# Nanobody mutants against a DUF5666 domain-containing protein

The target is a DUF5666 domain-containing protein from Chloroflexota.

Target sequence: MALILFQFAVLSCAKAMTDSDLGIDRGLVSEVSALSLTTVNWFEIEAEAGTVIRFRAEGSLGEFTPSHLRQHMITGEPVLVSFVIRKGEKIAIEVEDSSLP

Starting nanobody, numbered sequentially rather than by an antibody scheme: QVQLQESGGGLVQAGGSLRLSCAASGYTPSIHIMGWYRQAPGKEREFVAAIFSRRTTVYADSVKGRFTISRDNAKNTVYLQMNSLKPEDTAVYYCAAVTPNYGLSLYWGQGTQVTVSS

Computed backbone of the complex, before any changes:
């Protein structure tokens, strides 16, 4: 009688247990809300398949001021947004030009 | 296919320090985010710290001022310096990495145990 031990399921479950608190989204800027000339409140991107994703900002996004984000909206040049999730909200940490077509 | 390997865990007395390392190997173009999560027995996995491609750092409130994350992009390695350790820091610590592909490309390490005794 051959007995086969199943030792693999635990690793798969551990890898799938947590929704990511960290992520990257790419898309076209579709809306920008500003707190000031230099401070973003929130902004949205339209990702592939038309999904709209909202990000809140909790500090400086460096060179990505409200006007810079609106420039991307006008030119149609996509952005790459690196974020953390807090209390169900995506908080943008870094924004950069997307170099991928 | 990024593979993450943690090291540096162990047993330490409260008030002590440990330094965790996580090395990425395999296909590793640009890893935009590297970070640490932890899971104590009977609890959900929780975020600890992350470092982003321009070295912006984010910390959970429970570790601010005690833990420092850093990265060495030439080695595709992230470090977690843990100071002033407390028994409640006892957990398995998991390395995580996020790449800039379409959708979420999230990779996890196998974990390293940190045990803080009083």
């Amino acid at each position: 009688m051959a007995l086969i031990l199943f030792q693999f399921a635990v690793l798969s479950c551990a890898k799938a247990m947590t929704d990511s608190d960290l992520g990257i989204d790419r898309g076209l800027v579709s809306e920008v809300s500003a707190l000031s000339l230099t401070t973003v409140n929130w902004f949205e991107i339209e990702a592939e398949a038309g999904t709209v994703i909202r990000f809140r900002a909790e500090g400086s996004l460096g060179e990505f001021t409200p006007s810079h984000l609106r420039q991307h909206m006008i030119t149609g040049e996509p952005v790459l947004v690196s974020f953390v999730i807090r209390k169900g909200e995506k908080i943008a940490i870094e924004v950069e030009d997307s170099s991928l077509p | 296919q990024v593979q993450l390997q943690e090291s540096g865990g162990g047993l330490v007395q409260a008030g002590g320090s440990l330094r965790l390392s996580c090395a990425a190997s395999g296909y590793t173009p640009s890893i935009h985010i590297m970070g640490w999560y932890r899971q104590a027995p009977g609890k959900e996995r929780e975020f600890v710290a992350a470092i982003f491609s321009r070295r912006t750092t984010v910390y959970a409130d429970s570790v601010k001022g005690r833990f420092t994350i850093s990265r060495d992009n030439a080695k595709n390695t992230v470090y977690l310096q843990m100071n002033s350790l407390k028994p409640e820091d006892t957990a398995v610590y998991y390395c995580a990495a996020v790449t800039p592909n379409y959708g979420l490309s999230l990779y996890w390490g196998q974990g390293t145990q940190v045990t803080v005794s009083s």

All structures and binding effects described here are computed, not measured.

## Y102R

If Y102R were made in the starting nanobody, binding would probably be unchanged. Neither tyrosine nor arginine at this CDR3 position holds a steady contact with the target. Binder S53 loses its backbone hydrogen bond to target E94 at little apparent cost. The starting design remains the parent.

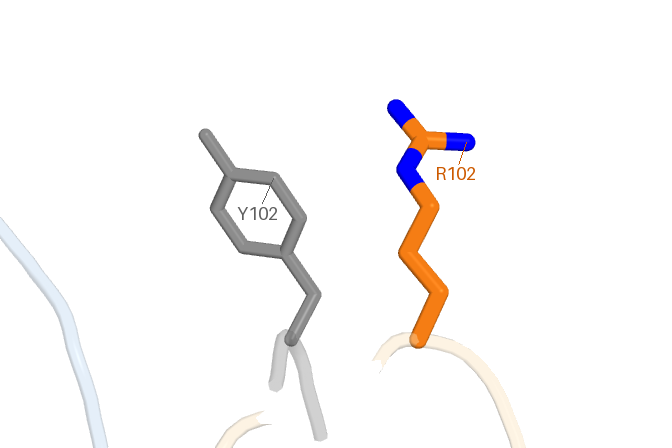
Y102R, old side chain gray and new orange, with the old binder overlaid on the new pose and no target residue (blue in the close-ups) near enough to draw. Dashes in these pictures mark polar contacts in a single prediction; the description keeps to bonds found in a majority of the models.

## F52I

When F52I is modeled, the complex is severely destabilized. In the parent, this CDR2 phenylalanine lies against target L22, S82, F83, I93 and E94, whereas the mutant cannot be placed reliably. Isoleucine is also hydrophobic, so the broad, flat shape of the ring probably matters. The mutation is dropped.

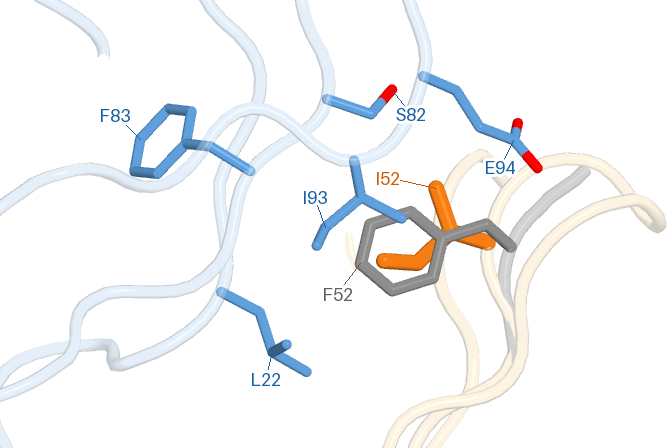
F52I overlaid on the parent's pose, with target L22, S82, F83, I93 and E94.

## H32K+F52H+P100V

The binder receives H32K+F52H+P100V, and the predicted outcome is a steep decline. In the parent, H32 of CDR1 and P100 of CDR3 both rest on target I24 and L80. H32 also hydrogen-bonds to target E96, and the P100 backbone to target R26. The mutant has no dependable pose. Making the ring at 52 smaller and more polar is a plausible cause, but no mutation is isolated. The parent stays.

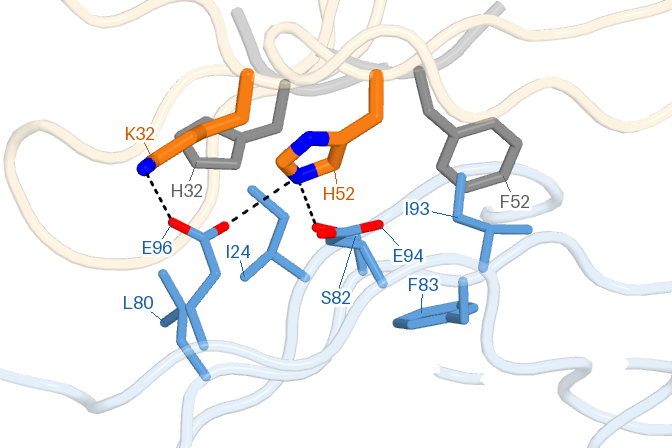
F52H and H32K with target I24, L80, S82, F83, I93, E94 and E96.

## F52Y+T56Y+N101D

Set against the parent, F52Y+T56Y+N101D is predicted to bind far more weakly, and no convincing pose emerges. Binder N101 has no lasting contact to lose, so suspicion falls on CDR2, where F52 and T56 both lie against target I93 and E94. An added hydroxyl at 52 or a large ring at 56 could crowd that shared surface. The mutant is discarded.

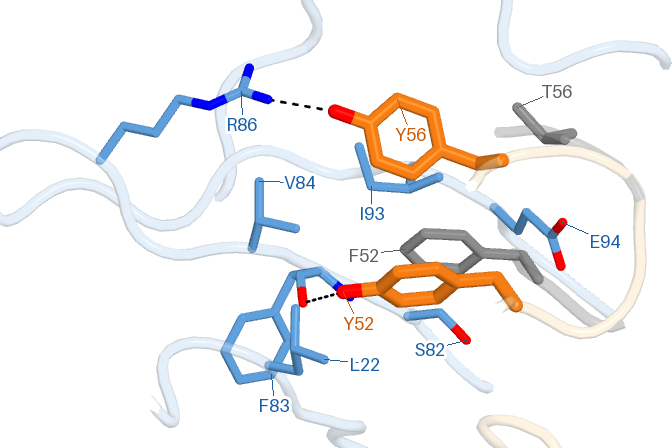
F52Y and T56Y with target L22, S82, F83, V84, R86, I93 and E94.

## S53Y+Y59F+N101R

S53Y+Y59F+N101R neither helps nor hurts predicted binding, although the pose shifts. Tyrosine at binder position 53 gives up the serine's side-chain hydrogen bond to target E94 but keeps the backbone one, suggesting that the serine hydroxyl is dispensable. Binder positions 59 and 101 make no steady contact before or after. The parent is retained.

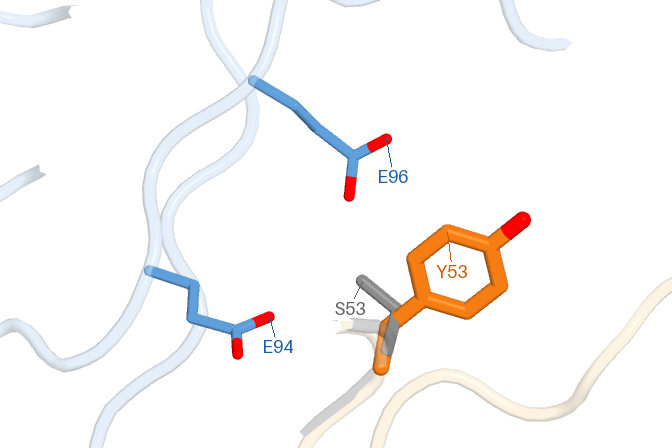
S53Y with target E94 and E96.

## T56F

If T56F were made, binding would probably be badly compromised. The parent's threonine touches target I93 and E94 and hydrogen-bonds to E94 through both backbone and side chain. Phenylalanine leaves the binder without a reliable pose. It removes the hydroxyl and adds bulk, and either could be responsible. T56 stays.

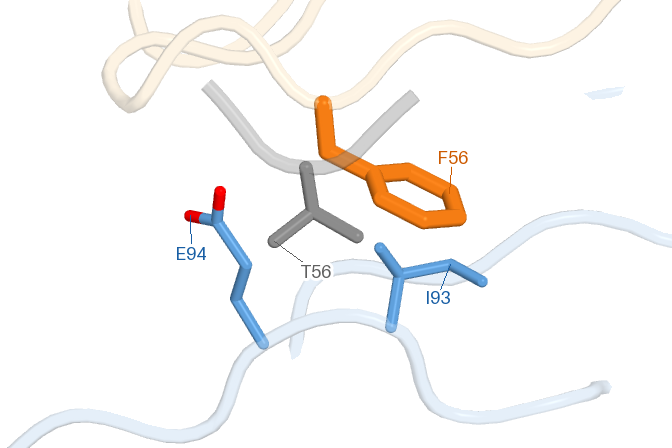
T56F with target I93 and E94.

## S53A+R54G+G103N

When S53A+R54G+G103N is modeled, the stability of the complex is about the same. Binder A53 only grazes target E94, while G54 loses the arginine's packing on it but keeps the backbone hydrogen bond. Position 103 still has no steady contact, and binder W108 picks up target M17. The arginine's charge seems unnecessary, even beside a glutamate. None of these mutations is carried forward.

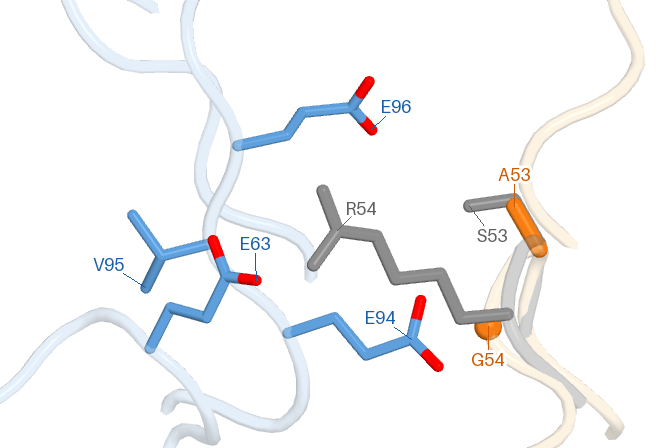
R54G and S53A with target E63, E94, V95 and E96.

## V58F

With V58F in CDR2, the predicted outcome is a decline. The phenylalanine keeps the valine's contact with target I93 and also reaches target V84. However, binder T56 loses its packing and side-chain hydrogen bond to target E94, and binder S53 loses its backbone bond. The larger residue appears to gain its contact by disturbing the loop's hold on E94, so valine is kept.

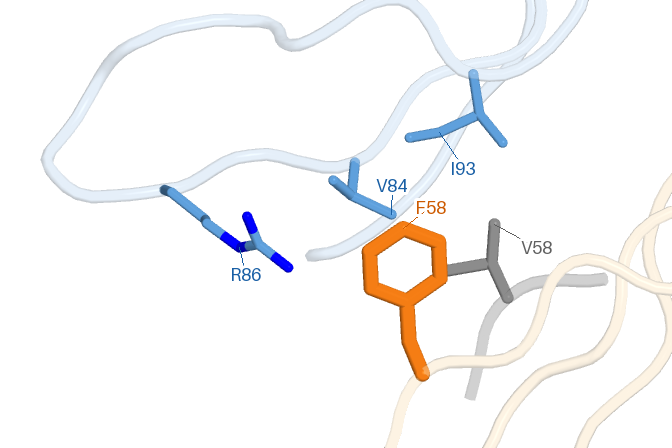
V58F with target V84, R86 and I93.

## R54Y+T56S+Y102D

Compared with the parent, R54Y+T56S+Y102D is predicted to be the stronger binder. Binder Y54 preserves the arginine's packing and backbone bond to target E94. S56 no longer touches target I93 but retains both hydrogen bonds to E94, and binder D102 makes no steady contact. Binder R55 gains a backbone bond to E94 as S53 loses its side-chain bond.

A smaller residue at 56 may let the loop settle around the glutamate, though the credit cannot be divided among the mutations. This mutant becomes the parent.

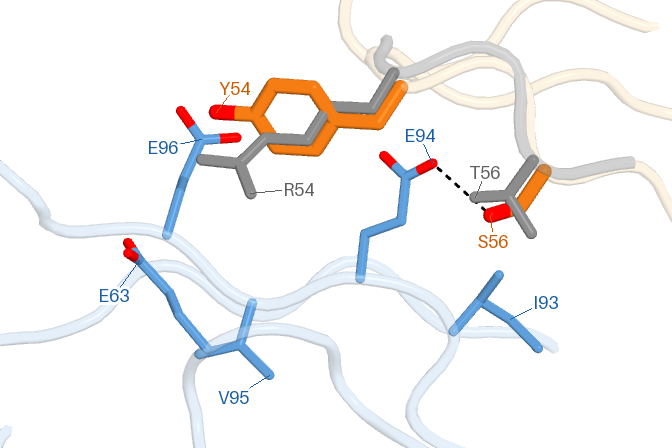
R54Y and T56S with target E63, I93, E94, V95 and E96.

## F52M+S53T+V98I

F52M+S53T+V98I greatly hurts predicted binding. Binder M52 still meets target S82, I93 and E94 but misses F83. T53 keeps its backbone bond to E94, and I98 in CDR3 adds target L22 to its contact with I24. Binder K64 also comes close to target R86, pairing two positive charges. Both this repulsion and the loss of the rigid ring could contribute. The parent stays.

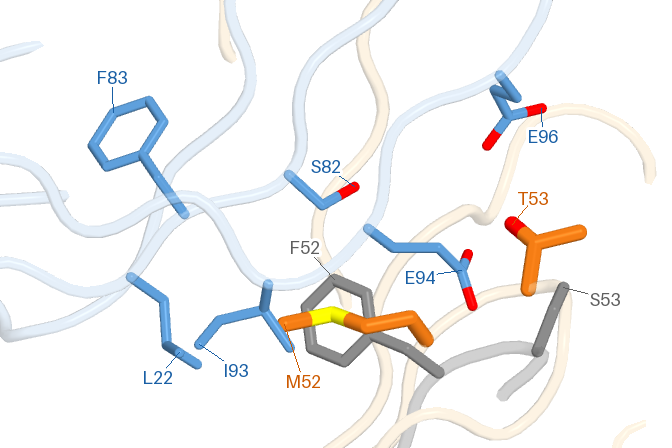
F52M and S53T with target L22, S82, F83, I93, E94 and E96.

## S53A+Y54L+L104I

If S53A+Y54L+L104I were made, binding would probably improve. Binder A53 and L54 keep their backbone bonds to target E94, and L54 lies against it as the tyrosine did. In CDR3, I104 reaches target I24, which the leucine did not steadily touch, while binder P100 loses that contact. The new hydrophobic pairing may help, but it is not tested alone. All three mutations pass into the new parent.

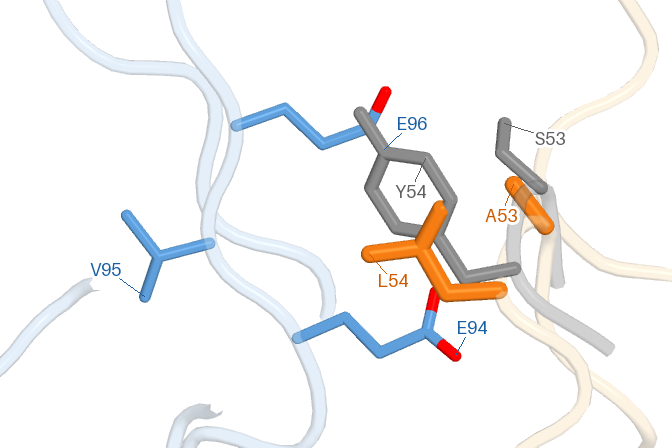
Y54L and S53A with target E94, V95 and E96.

## H32R

When H32R is modeled, the complex is stabilized. The arginine stays on target I24, lets go of L80, and turns the histidine's hydrogen bond with target E96 into a salt bridge. A long, reliably positive side chain suits this acidic partner and likely explains the gain. Elsewhere, binder I33 leaves target G23, and framework Y37 trades its bonds to the target's S20 side chain and D21 backbone for one to the S20 backbone. The H32R mutant is now the parent.

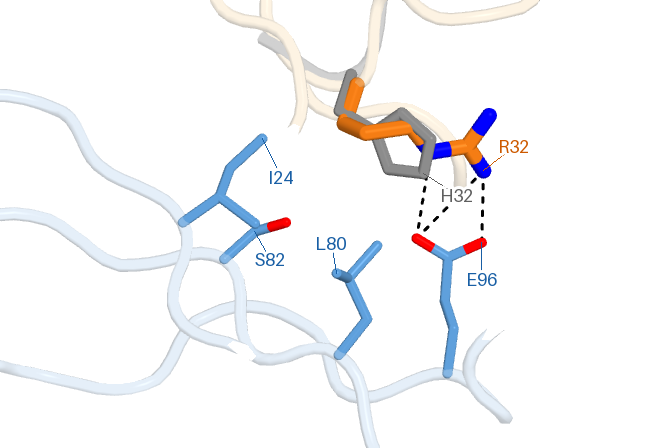
H32R with target I24, L80, S82 and E96.

## R55G+V98L+N101D

The binder receives R55G+V98L+N101D, with no appreciable change in predicted binding. G55 makes the same backbone bond to target E94 as the arginine, an interaction that needs no side chain. Binder L98 adds target G23 to its contacts with L22 and I24, while position 101 remains without a steady partner. Binder Y37 loses its bond to target S20. The parent is unchanged.

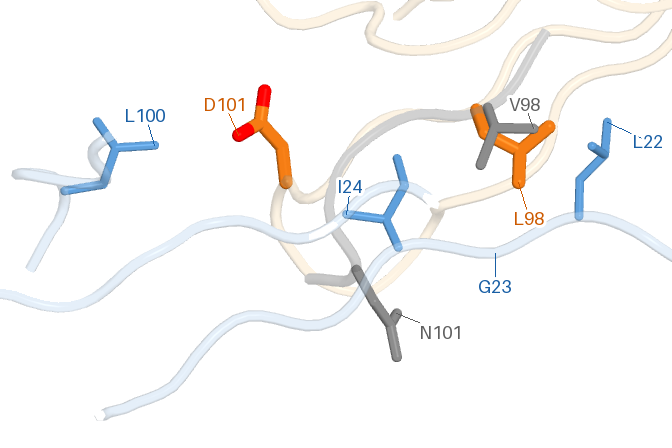
V98L and N101D with target L22, G23, I24 and L100.

## R32D+R55H+S56Y

Next to the parent, R32D+R55H+S56Y is predicted to be inferior. Binder D32 loses the salt bridge to target E96 and only brushes I24, and H55 hardly meets target E94. Y56 abandons E94, instead hydrogen-bonding to target R86 and lying against I93.

The pose shifts: binder I31 gains target L80, S82 and E94, while binder Y37 and A50 leave target L22 and Y37 loses its bond to S20. The new contacts apparently cannot make up for a weaker hold on both glutamates. The mutant is dropped.

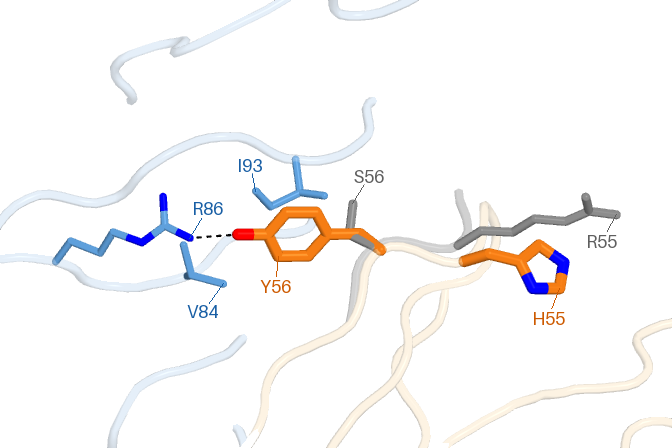
S56Y and R55H, with the old binder overlaid on the new pose, beside target V84, R86 and I93.

## R32L+F52Y+L54I

R32L+F52Y+L54I sharply weakens predicted binding, leaving no trustworthy pose. Leucine at binder position 32 cannot form the salt bridge with target E96, tyrosine adds a hydroxyl to the closely packed ring at 52, and isoleucine branches near the backbone that binds target E94. Their separate effects are unknown. The parent stays.

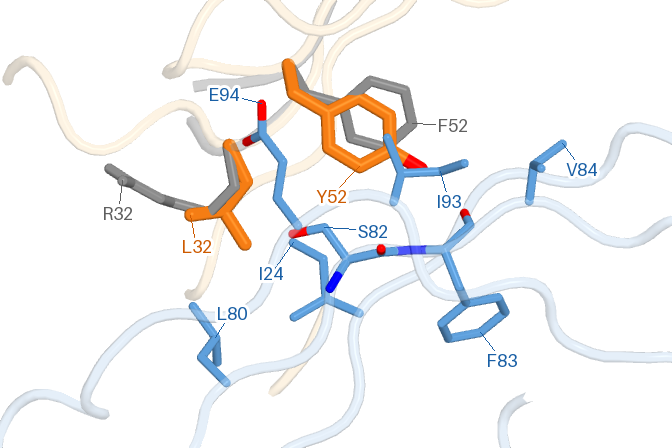
F52Y and R32L overlaid on the parent's pose, with target I24, L80, S82, F83, V84, I93 and E94.

## N101D

If N101D were made alone, binding would probably be unaffected. Neither residue at this CDR3 position engages the target steadily, so the added charge has no evident partner. N101 is kept.

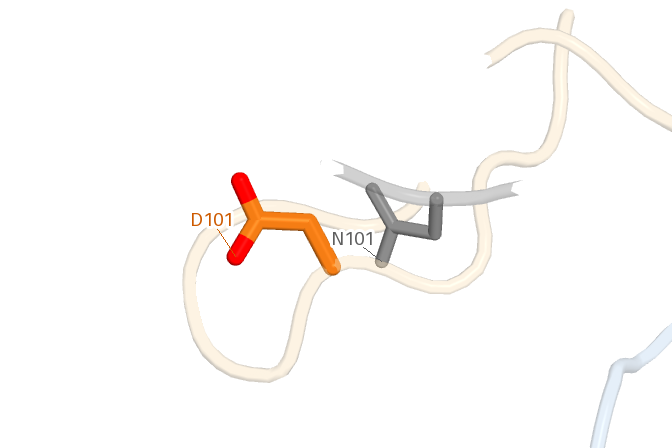
N101D, with no target residue near enough to draw.

## G103I

When G103I is modeled, the complex is about as stable as before. Like the glycine, the isoleucine makes no lasting target contact, so its hydrophobic surface seems to go unused. The parent is retained.

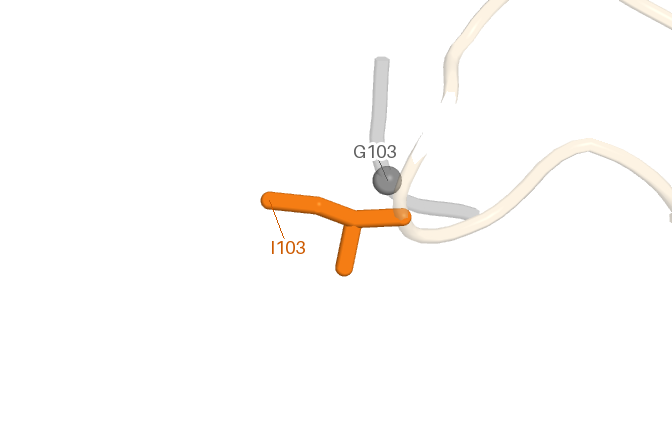
G103I, with no target residue near enough to draw.

## The resulting design

The best design is the parent established by H32R. It carries H32R+S53A+R54L+T56S+Y102D+L104I relative to the start and is predicted to bind far better, with a confidently modeled interface.

Final sequence: QVQLQESGGGLVQAGGSLRLSCAASGYTPSIRIMGWYRQAPGKEREFVAAIFALRSTVYADSVKGRFTISRDNAKNTVYLQMNSLKPEDTAVYYCAAVTPNDGISLYWGQGTQVTVSS

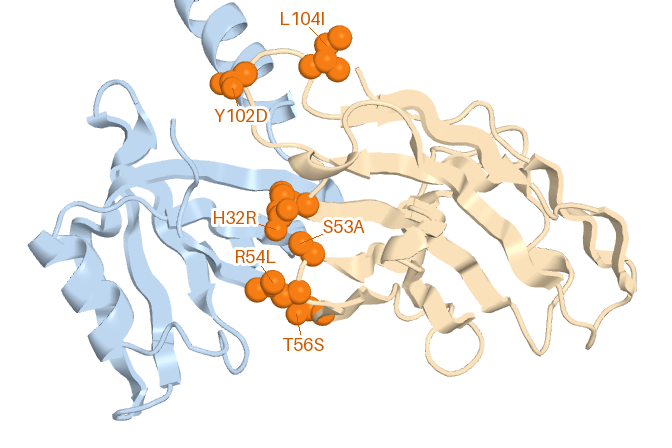
The whole final complex, target pale blue and binder pale orange, with side chains that differ from the start as orange spheres.

## What the predictions favor

The predictions favor phenylalanine at binder position 52, against target S82, F83, I93 and E94. Every mutant that replaces it fares far worse, although only isoleucine is tested alone. Around target E94, they favor backbone hydrogen bonds from binder residues 53 to 56, with a small hydroxyl-bearing residue at 56 and compact valine at 58 beside target I93. Side chains at 53 to 55 are more forgiving. At binder position 32, arginine is favored for its salt bridge to target E96.

Hydrophobic contacts complete the modeled interface: binder I33, Y37, F47, A50 and V98 cover target L22, while V98 and P100 meet target I24 and P100 also meets L80. The predictions argue against aromatic rings at binder positions 56 and 58, and against extra contacts that cost the hydrogen bonds to target E94. Single mutations at binder positions 101 to 103, which do not steadily touch the target, offer little.